Side-chain replacements in a minibinder against a bacterial cupin

The binder covers a patch of strands and loops on a bacterial cupin type-2 domain-containing protein, where a tryptophan and several other nonpolar side chains lie among charged ones. Nothing here has been made or assayed: all structures and binding effects are predictions.

Target sequence: MEIIKMDQLKGTERWEGITVKKILKNEDTQVMNLVLQPGDKVPEHSVPVNVFFYIVEGKGTLRIGDEKKVVEAKDIIPCTPNTKMSLQADQGEKFVVLNIKTPSL

Starting binder, a 93-residue helical miniprotein: SEEEKEEKEVLKAYKELMKLLLKKIKEDPENAEAYEGLFNLLFNMDDEEIKAMKGYLKVFKLVLEKIKADPVYAEELKNLKKLMKKIWKKVKQ

Predicted structure:
Amino acid sequence: MEIIKMDQLKGTERWEGITVKKILKNEDTQVMNLVLQPGDKVPEHSVPVNVFFYIVEGKGTLRIGDEKKVVEAKDIIPCTPNTKMSLQADQGEKFVVLNIKTPSL
Amino acid sequence: SEEEKEEKEVLKAYKELMKLLLKKIKEDPENAEAYEGLFNLLFNMDDEEIKAMKGYLKVFKLVLEKIKADPVYAEELKNLKKLMKKIWKKVKQ
């Protein structure tokens, strides 16, 4: 049995304030852990597969399509294929989410 | 070590490319489709895929720097993205 401990993974800073950790990737499932420093943003983008987010820690704002909502730890947010999405961490603390894609890209 | 130095150089080039891309998305909305397409590709790569793409990172950067001056480079970026998708599909098989 493999156990993946998010906090022990180093991840890679993709640009200032945004770190991505590969949690798992196989044909059926891709899981990324996104770590945003306070106030940092992942800009609008889309993917041609189903996505959902699980909020691990902190508080932030997700835009899914034309809807914008504040989300917090333990929230689950689905996103259908080809729907635009963006994320922004609140100023007060880091914002830690899982991004789950089915299938993998 | 030489491996660590190469990995640092590739990640540095990737971060420089991502920084430029984010700047272009913000400052040049008329070419948003081209920039967003490249962002979707690069952002969703894992570290091994980034290393495999080291030869293309410089080409993408050069194309990004020229898009506003000549719209032919927005089309070239689309063509490069399509080529990259074909290469990835073959590697995964």

Each candidate is compared with the parent, the best design so far. Replaced residues always belong to the binder.

The first candidate is Pro71→Lys, in a loop where the proline makes no lasting contact with the target. In the predictions, this replacement appears to boost binding. The lysine also stays clear of the target, and although contacts shift elsewhere, they do not explain the gain. This candidate becomes the parent.

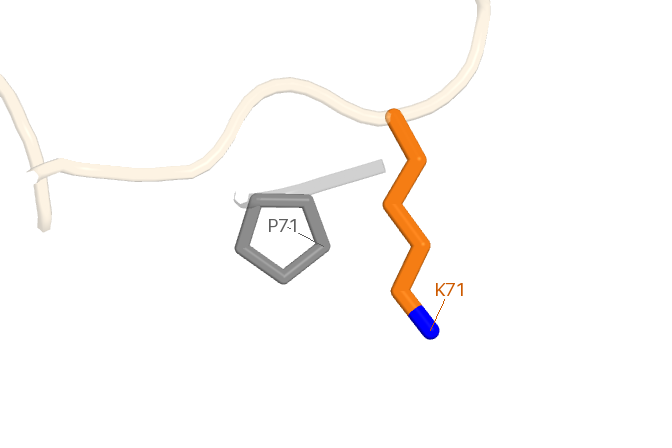
Pro71→Lys, with the old binder overlaid on the new pose, the old side chain gray and the new one orange; target residues, blue in close-ups, are too distant to appear. Dashes in these pictures mark polar contacts in a single prediction; only those that persist from model to model count as bonds in the text.

Next comes Asn44→Glu + Glu49→Asp. Asn44, in helix 2, hydrogen-bonds to the target's Ser46 backbone and rests against its Leu105, while Glu49, in helix 3, forms a salt bridge with its Lys25. With both replacements, the target is expected to find the binder a much looser partner. The new glutamate trades the hydrogen bond for a salt bridge with target Lys101, and Asp49, one carbon shorter than before, loses Lys25. Either change could be responsible.

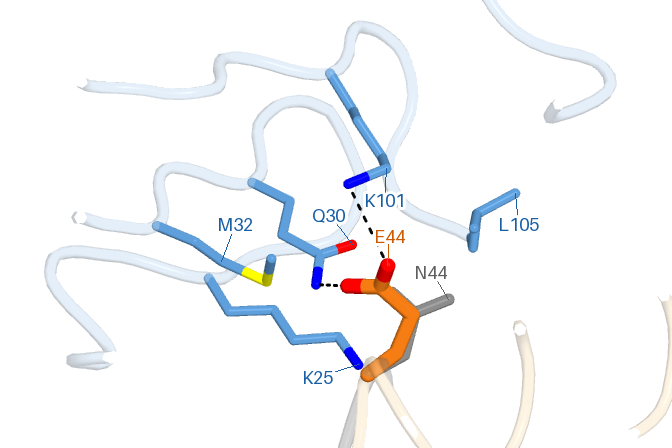
Asn44→Glu near target Lys25, Lys101 and Leu105, with the old binder overlaid on the new pose.

Phe43→Leu alters a helix 2 residue that nestles against target Trp15, Val42 and His45 and hydrogen-bonds through its backbone to Arg14. The replacement gives a lower predicted affinity. Leucine keeps all these contacts except Val42, suggesting that it fits the site less well than the flat phenyl ring.

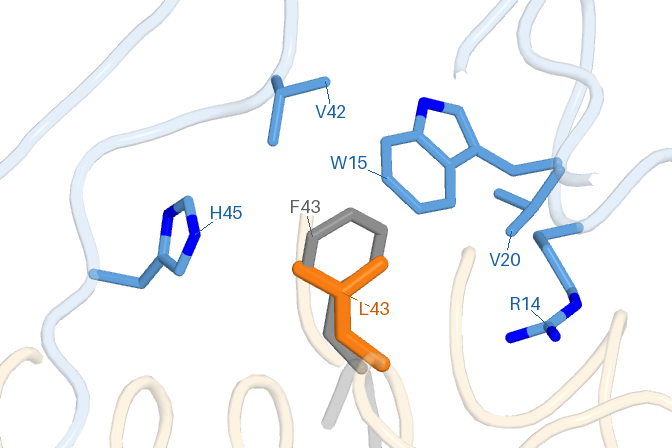
Phe43→Leu among target Arg14, Trp15, Val20, Val42 and His45.

Met18→Val changes a helix 1 side chain lying against the target's Trp15. If you make this replacement, modelled binding goes down. Valine still touches Trp15, but binder Lys15 loses its salt bridge to target Glu13. Methionine's long, flexible, nonpolar chain probably conforms better to the tryptophan ring.

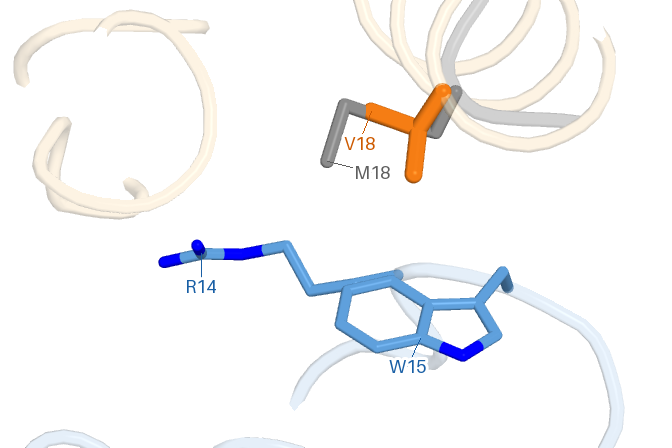
Met18→Val beside target Arg14 and Trp15.

In Asp47→Thr, the original helix 3 aspartate hydrogen-bonds to the side chain and backbone of target Thr12 and pairs with Arg14. Grafting threonine onto the parent loosens its predicted grip. Only packing against Thr12 remains, so the loss probably reflects the missing carboxylate, which serves both partners at once.

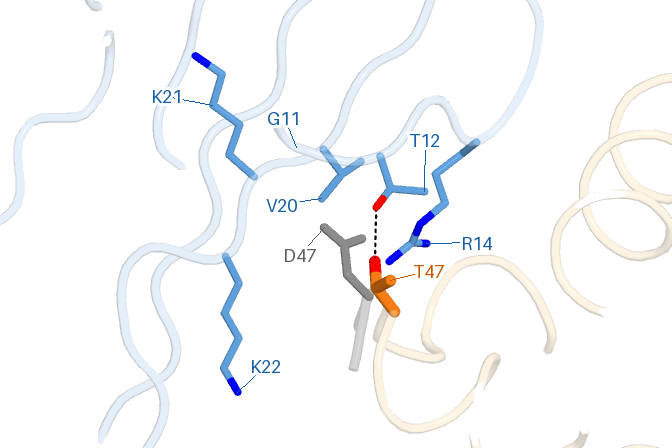
Asp47→Thr near target Thr12 and Arg14.

Glu49→Gln concerns the binder's salt bridge to target Lys25. In the predictions, it appears to compromise binding severely. No reliable bound arrangement emerges, so new contacts cannot be described. Glutamine is about the size of glutamate but neutral, which suggests that the charge matters.

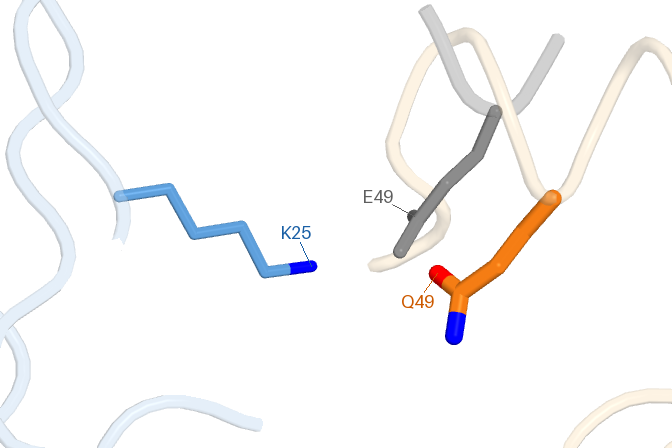
Glu49→Gln with target Lys25.

Another candidate combines Phe39→Tyr + Asp47→Asn. Phe39, in helix 2, leans on target Trp15 and Pro43, and Asp47 holds Thr12 and Arg14. With these built in, the target is expected to find the binder a far looser partner. Tyr39 exchanges its nonpolar partners for the target's His45 and Glu44 backbone, while Asn47 bonds only to the Glu13 backbone. Lost packing and lost charge are both plausible causes.

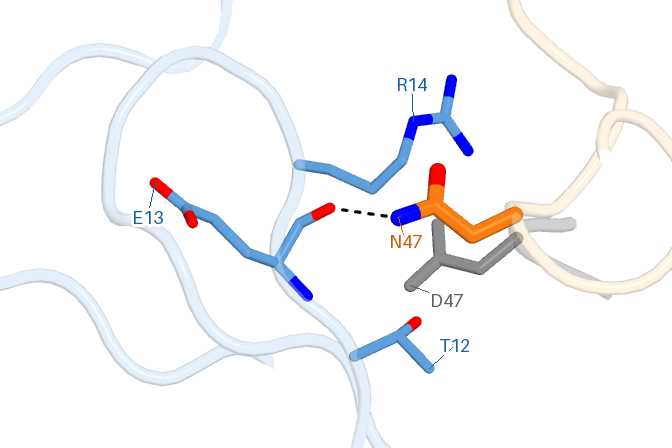
Asp47→Asn near target Thr12, Glu13 and Arg14, with the old binder overlaid on the new pose.

In Tyr14→Met + Glu48→Tyr, the original helix 1 tyrosine lies along target Arg14 and hydrogen-bonds to it, and the helix 3 glutamate touches target Lys22. Together the replacements give a reduced computed affinity. Neither new side chain keeps a consistent contact. An aromatic ring with a hydroxyl is a natural partner for arginine, but the cost cannot be assigned to position 14 alone.

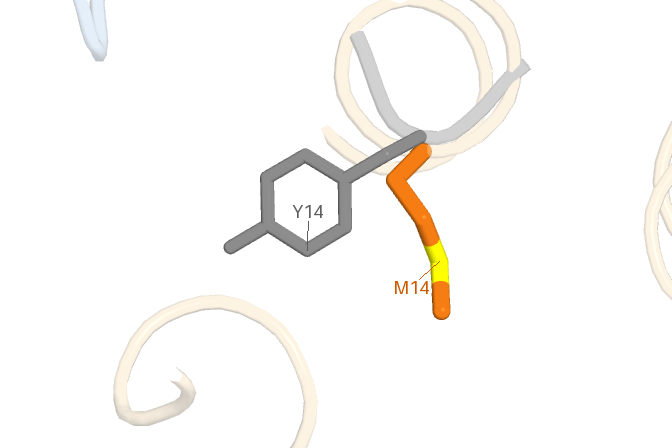
Tyr14→Met, with the old binder overlaid on the new pose and no target residue near enough to draw.

Glu36→Lys reverses a helix 2 charge that has no persistent target contact in the parent. If you make it, predicted binding goes up. The lysine only grazes target Glu44, but a positive charge probably suits that acidic neighbor better than a negative one. This candidate, which also carries Lys71, becomes the parent.

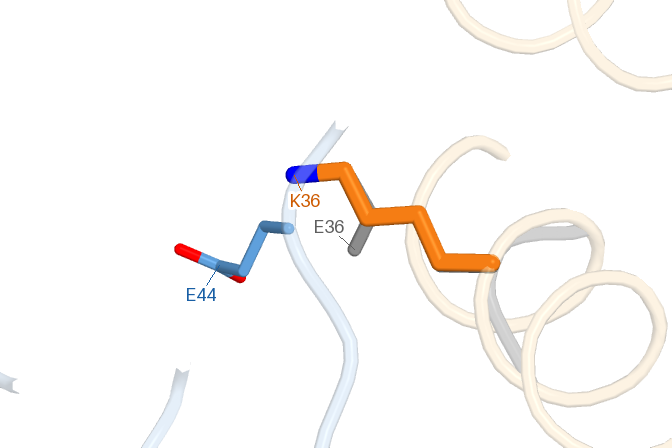
Glu36→Lys near target Glu44.

Next is Met18→Gln + Phe43→Trp. Met18 rests on target Trp15, and Phe43 in this parent meets Trp15, Val20, Val42 and His45, with its backbone bonded to Arg14. Grafting on the pair greatly loosens the modelled grip. Gln18 still touches Trp15, and Trp43 gains target Pro43 but loses Val20. A polar amide against the tryptophan, an oversized ring at position 43, or both may be at fault.

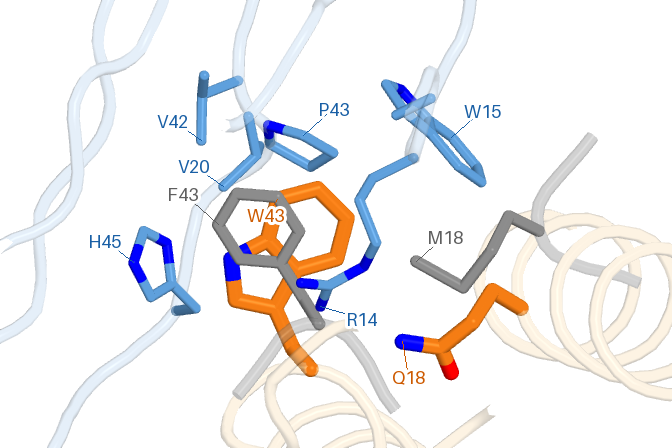
Phe43→Trp + Met18→Gln among target Trp15, Val20, Val42, Pro43 and His45.

Asp46→Glu lengthens a loop residue that sits against target Lys22 and Met32 and pairs with Lys25. In the predictions, it appears to compromise binding badly. Glutamate forms salt bridges with both lysines and a hydrogen bond to target Gln30, yet it leaves Met32, and binder Phe43 loses target Val20. The longer chain may disturb nearby packing, and added polar contacts are no guarantee of a gain.

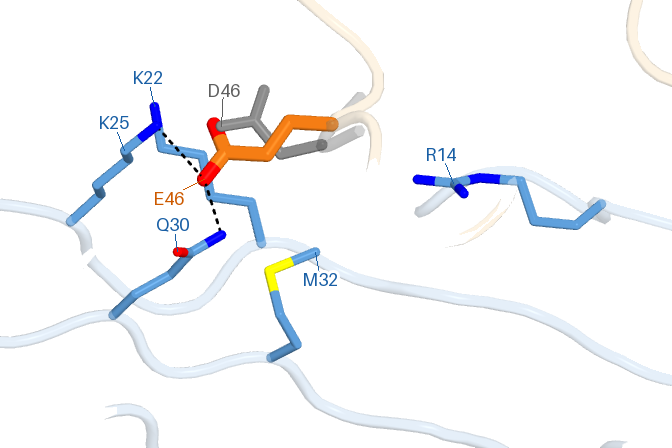
Asp46→Glu among target Lys22, Lys25, Gln30 and Met32.

Asp47→Gly removes a side chain that here touches target Gly11, hydrogen-bonds to Thr12 and pairs with Arg14. The target is expected to find this candidate a much looser partner. Glycine only skims Thr12 and Arg14. Like threonine and asparagine, it lacks the charge for the salt bridge, and its flexibility may also unsettle helix 3.

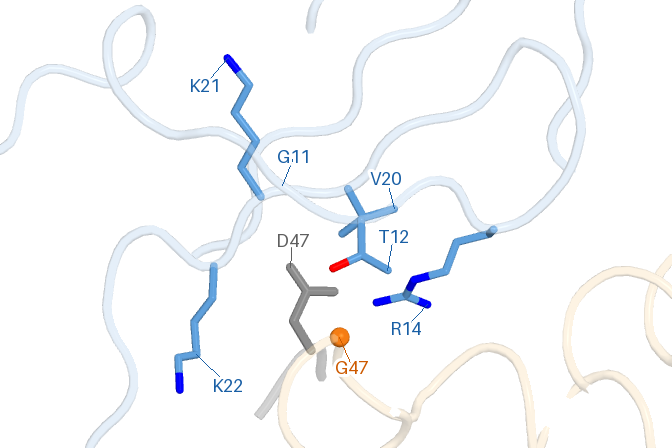
Asp47→Gly near target Gly11, Thr12 and Arg14.

Leu11→Phe enlarges a helix 1 residue that just brushes target Thr12. Introduced into the parent, it gives a weaker predicted affinity. The ring does settle against Thr12, but binder Phe43 loses target Val20 and binder Asp46 loses target Lys22. Extra bulk at this edge may shift the binder away from more useful contacts.

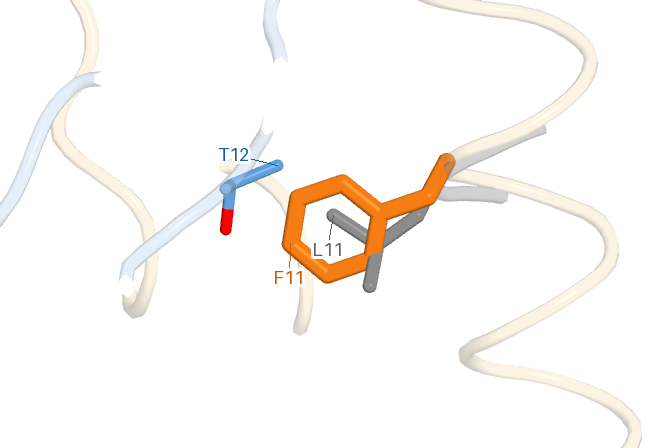
Leu11→Phe beside target Thr12.

Glu49→Leu puts a nonpolar side chain in place of the acid paired with target Lys25. If you make this replacement, computed binding drops sharply. Leucine finds no stable partner on the target. Taken with the aspartate and glutamine candidates, this suggests that the position needs glutamate's charge and perhaps its reach as well.

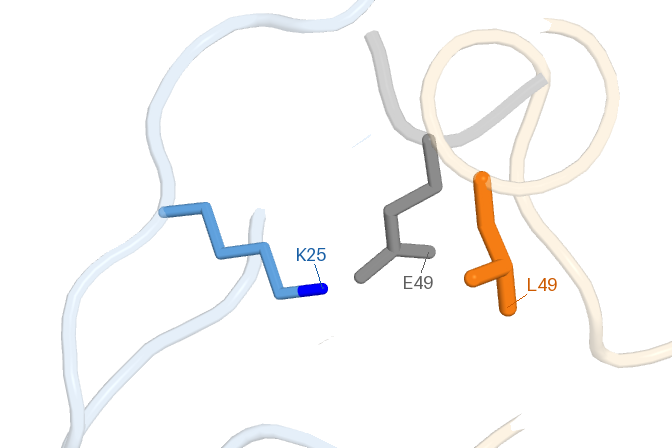
Glu49→Leu with target Lys25.

Leu22→Val + Lys26→Glu changes two helix 1 positions. Leu22 lies against target Trp15 and Pro43, while Lys26 has no regular contact. Grafting both onto the parent improves its predicted grip. Valine keeps both of leucine's partners, and Glu26 forms a salt bridge with target Lys41. Binder Lys19 also pairs with target Glu16, and binder Ile25 reaches Pro43, although binder Glu33 comes close to the like-charged target Glu44. Better charge matching may help, but neither replacement can be credited alone. Both are carried forward.

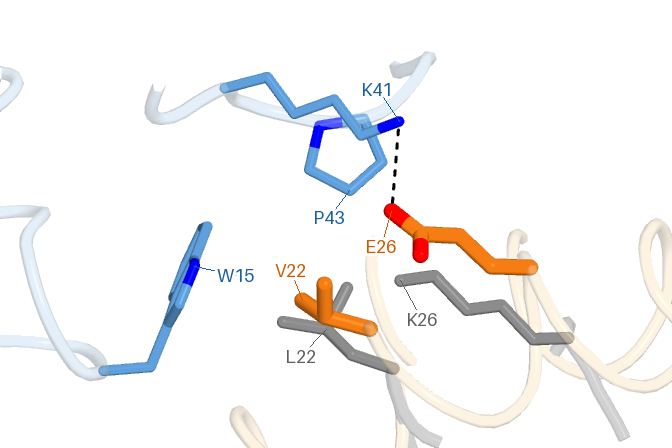
Leu22→Val + Lys26→Glu near target Trp15, Lys41 and Pro43.

Asn44→Phe replaces a small polar residue that now rests against target Leu105. In the predictions, it appears to compromise binding heavily. The complex is too uncertain to read contacts from, so crowding by the larger ring is only a guess.

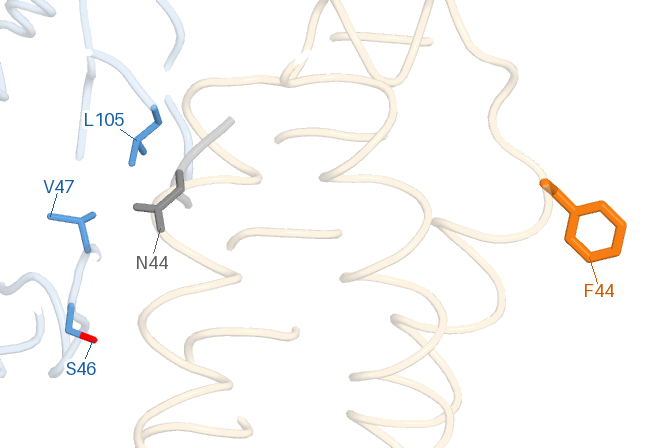
Asn44→Phe near target Ser46, Val47 and Leu105, with the candidate overlaid on the parent's pose.

The best design overall carries Leu22→Val + Lys26→Glu + Glu36→Lys + Pro71→Lys. It is predicted to bind far better than the starting binder, with a confidently modelled interface in which binder Lys36 now forms a salt bridge with target Glu44.

Final binder: SEEEKEEKEVLKAYKELMKLLVKKIEEDPENAEAYKGLFNLLFNMDDEEIKAMKGYLKVFKLVLEKIKADKVYAEELKNLKKLMKKIWKKVKQ

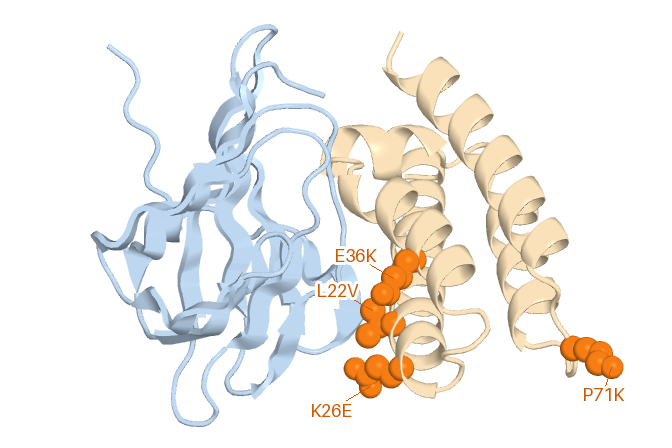
The whole final complex, with the target pale blue, the binder pale orange and the side chains that differ from the start as orange spheres.

Against this target, the predictions favor a closely fitted nonpolar cluster over its Trp15 and Pro43, supplied by binder Met18, Val22, Phe39 and Phe43, with methionine preferred to valine at 18 and phenylalanine to leucine at 43. They favor keeping the binder's acids as they are: Asp47 for target Thr12 and Arg14, and Asp46 and Glu49 for target Lys25. Binder Tyr14 against target Arg14 also looks worth retaining, though it was only changed in combination. Around the rim, they favor complementary charges, with binder Lys36 facing target Glu44 and, less certainly, binder Glu26 facing target Lys41. They argue against neutralizing the acids at binder positions 47 and 49, lengthening the one at 46, or adding aromatic bulk at 11 or 44.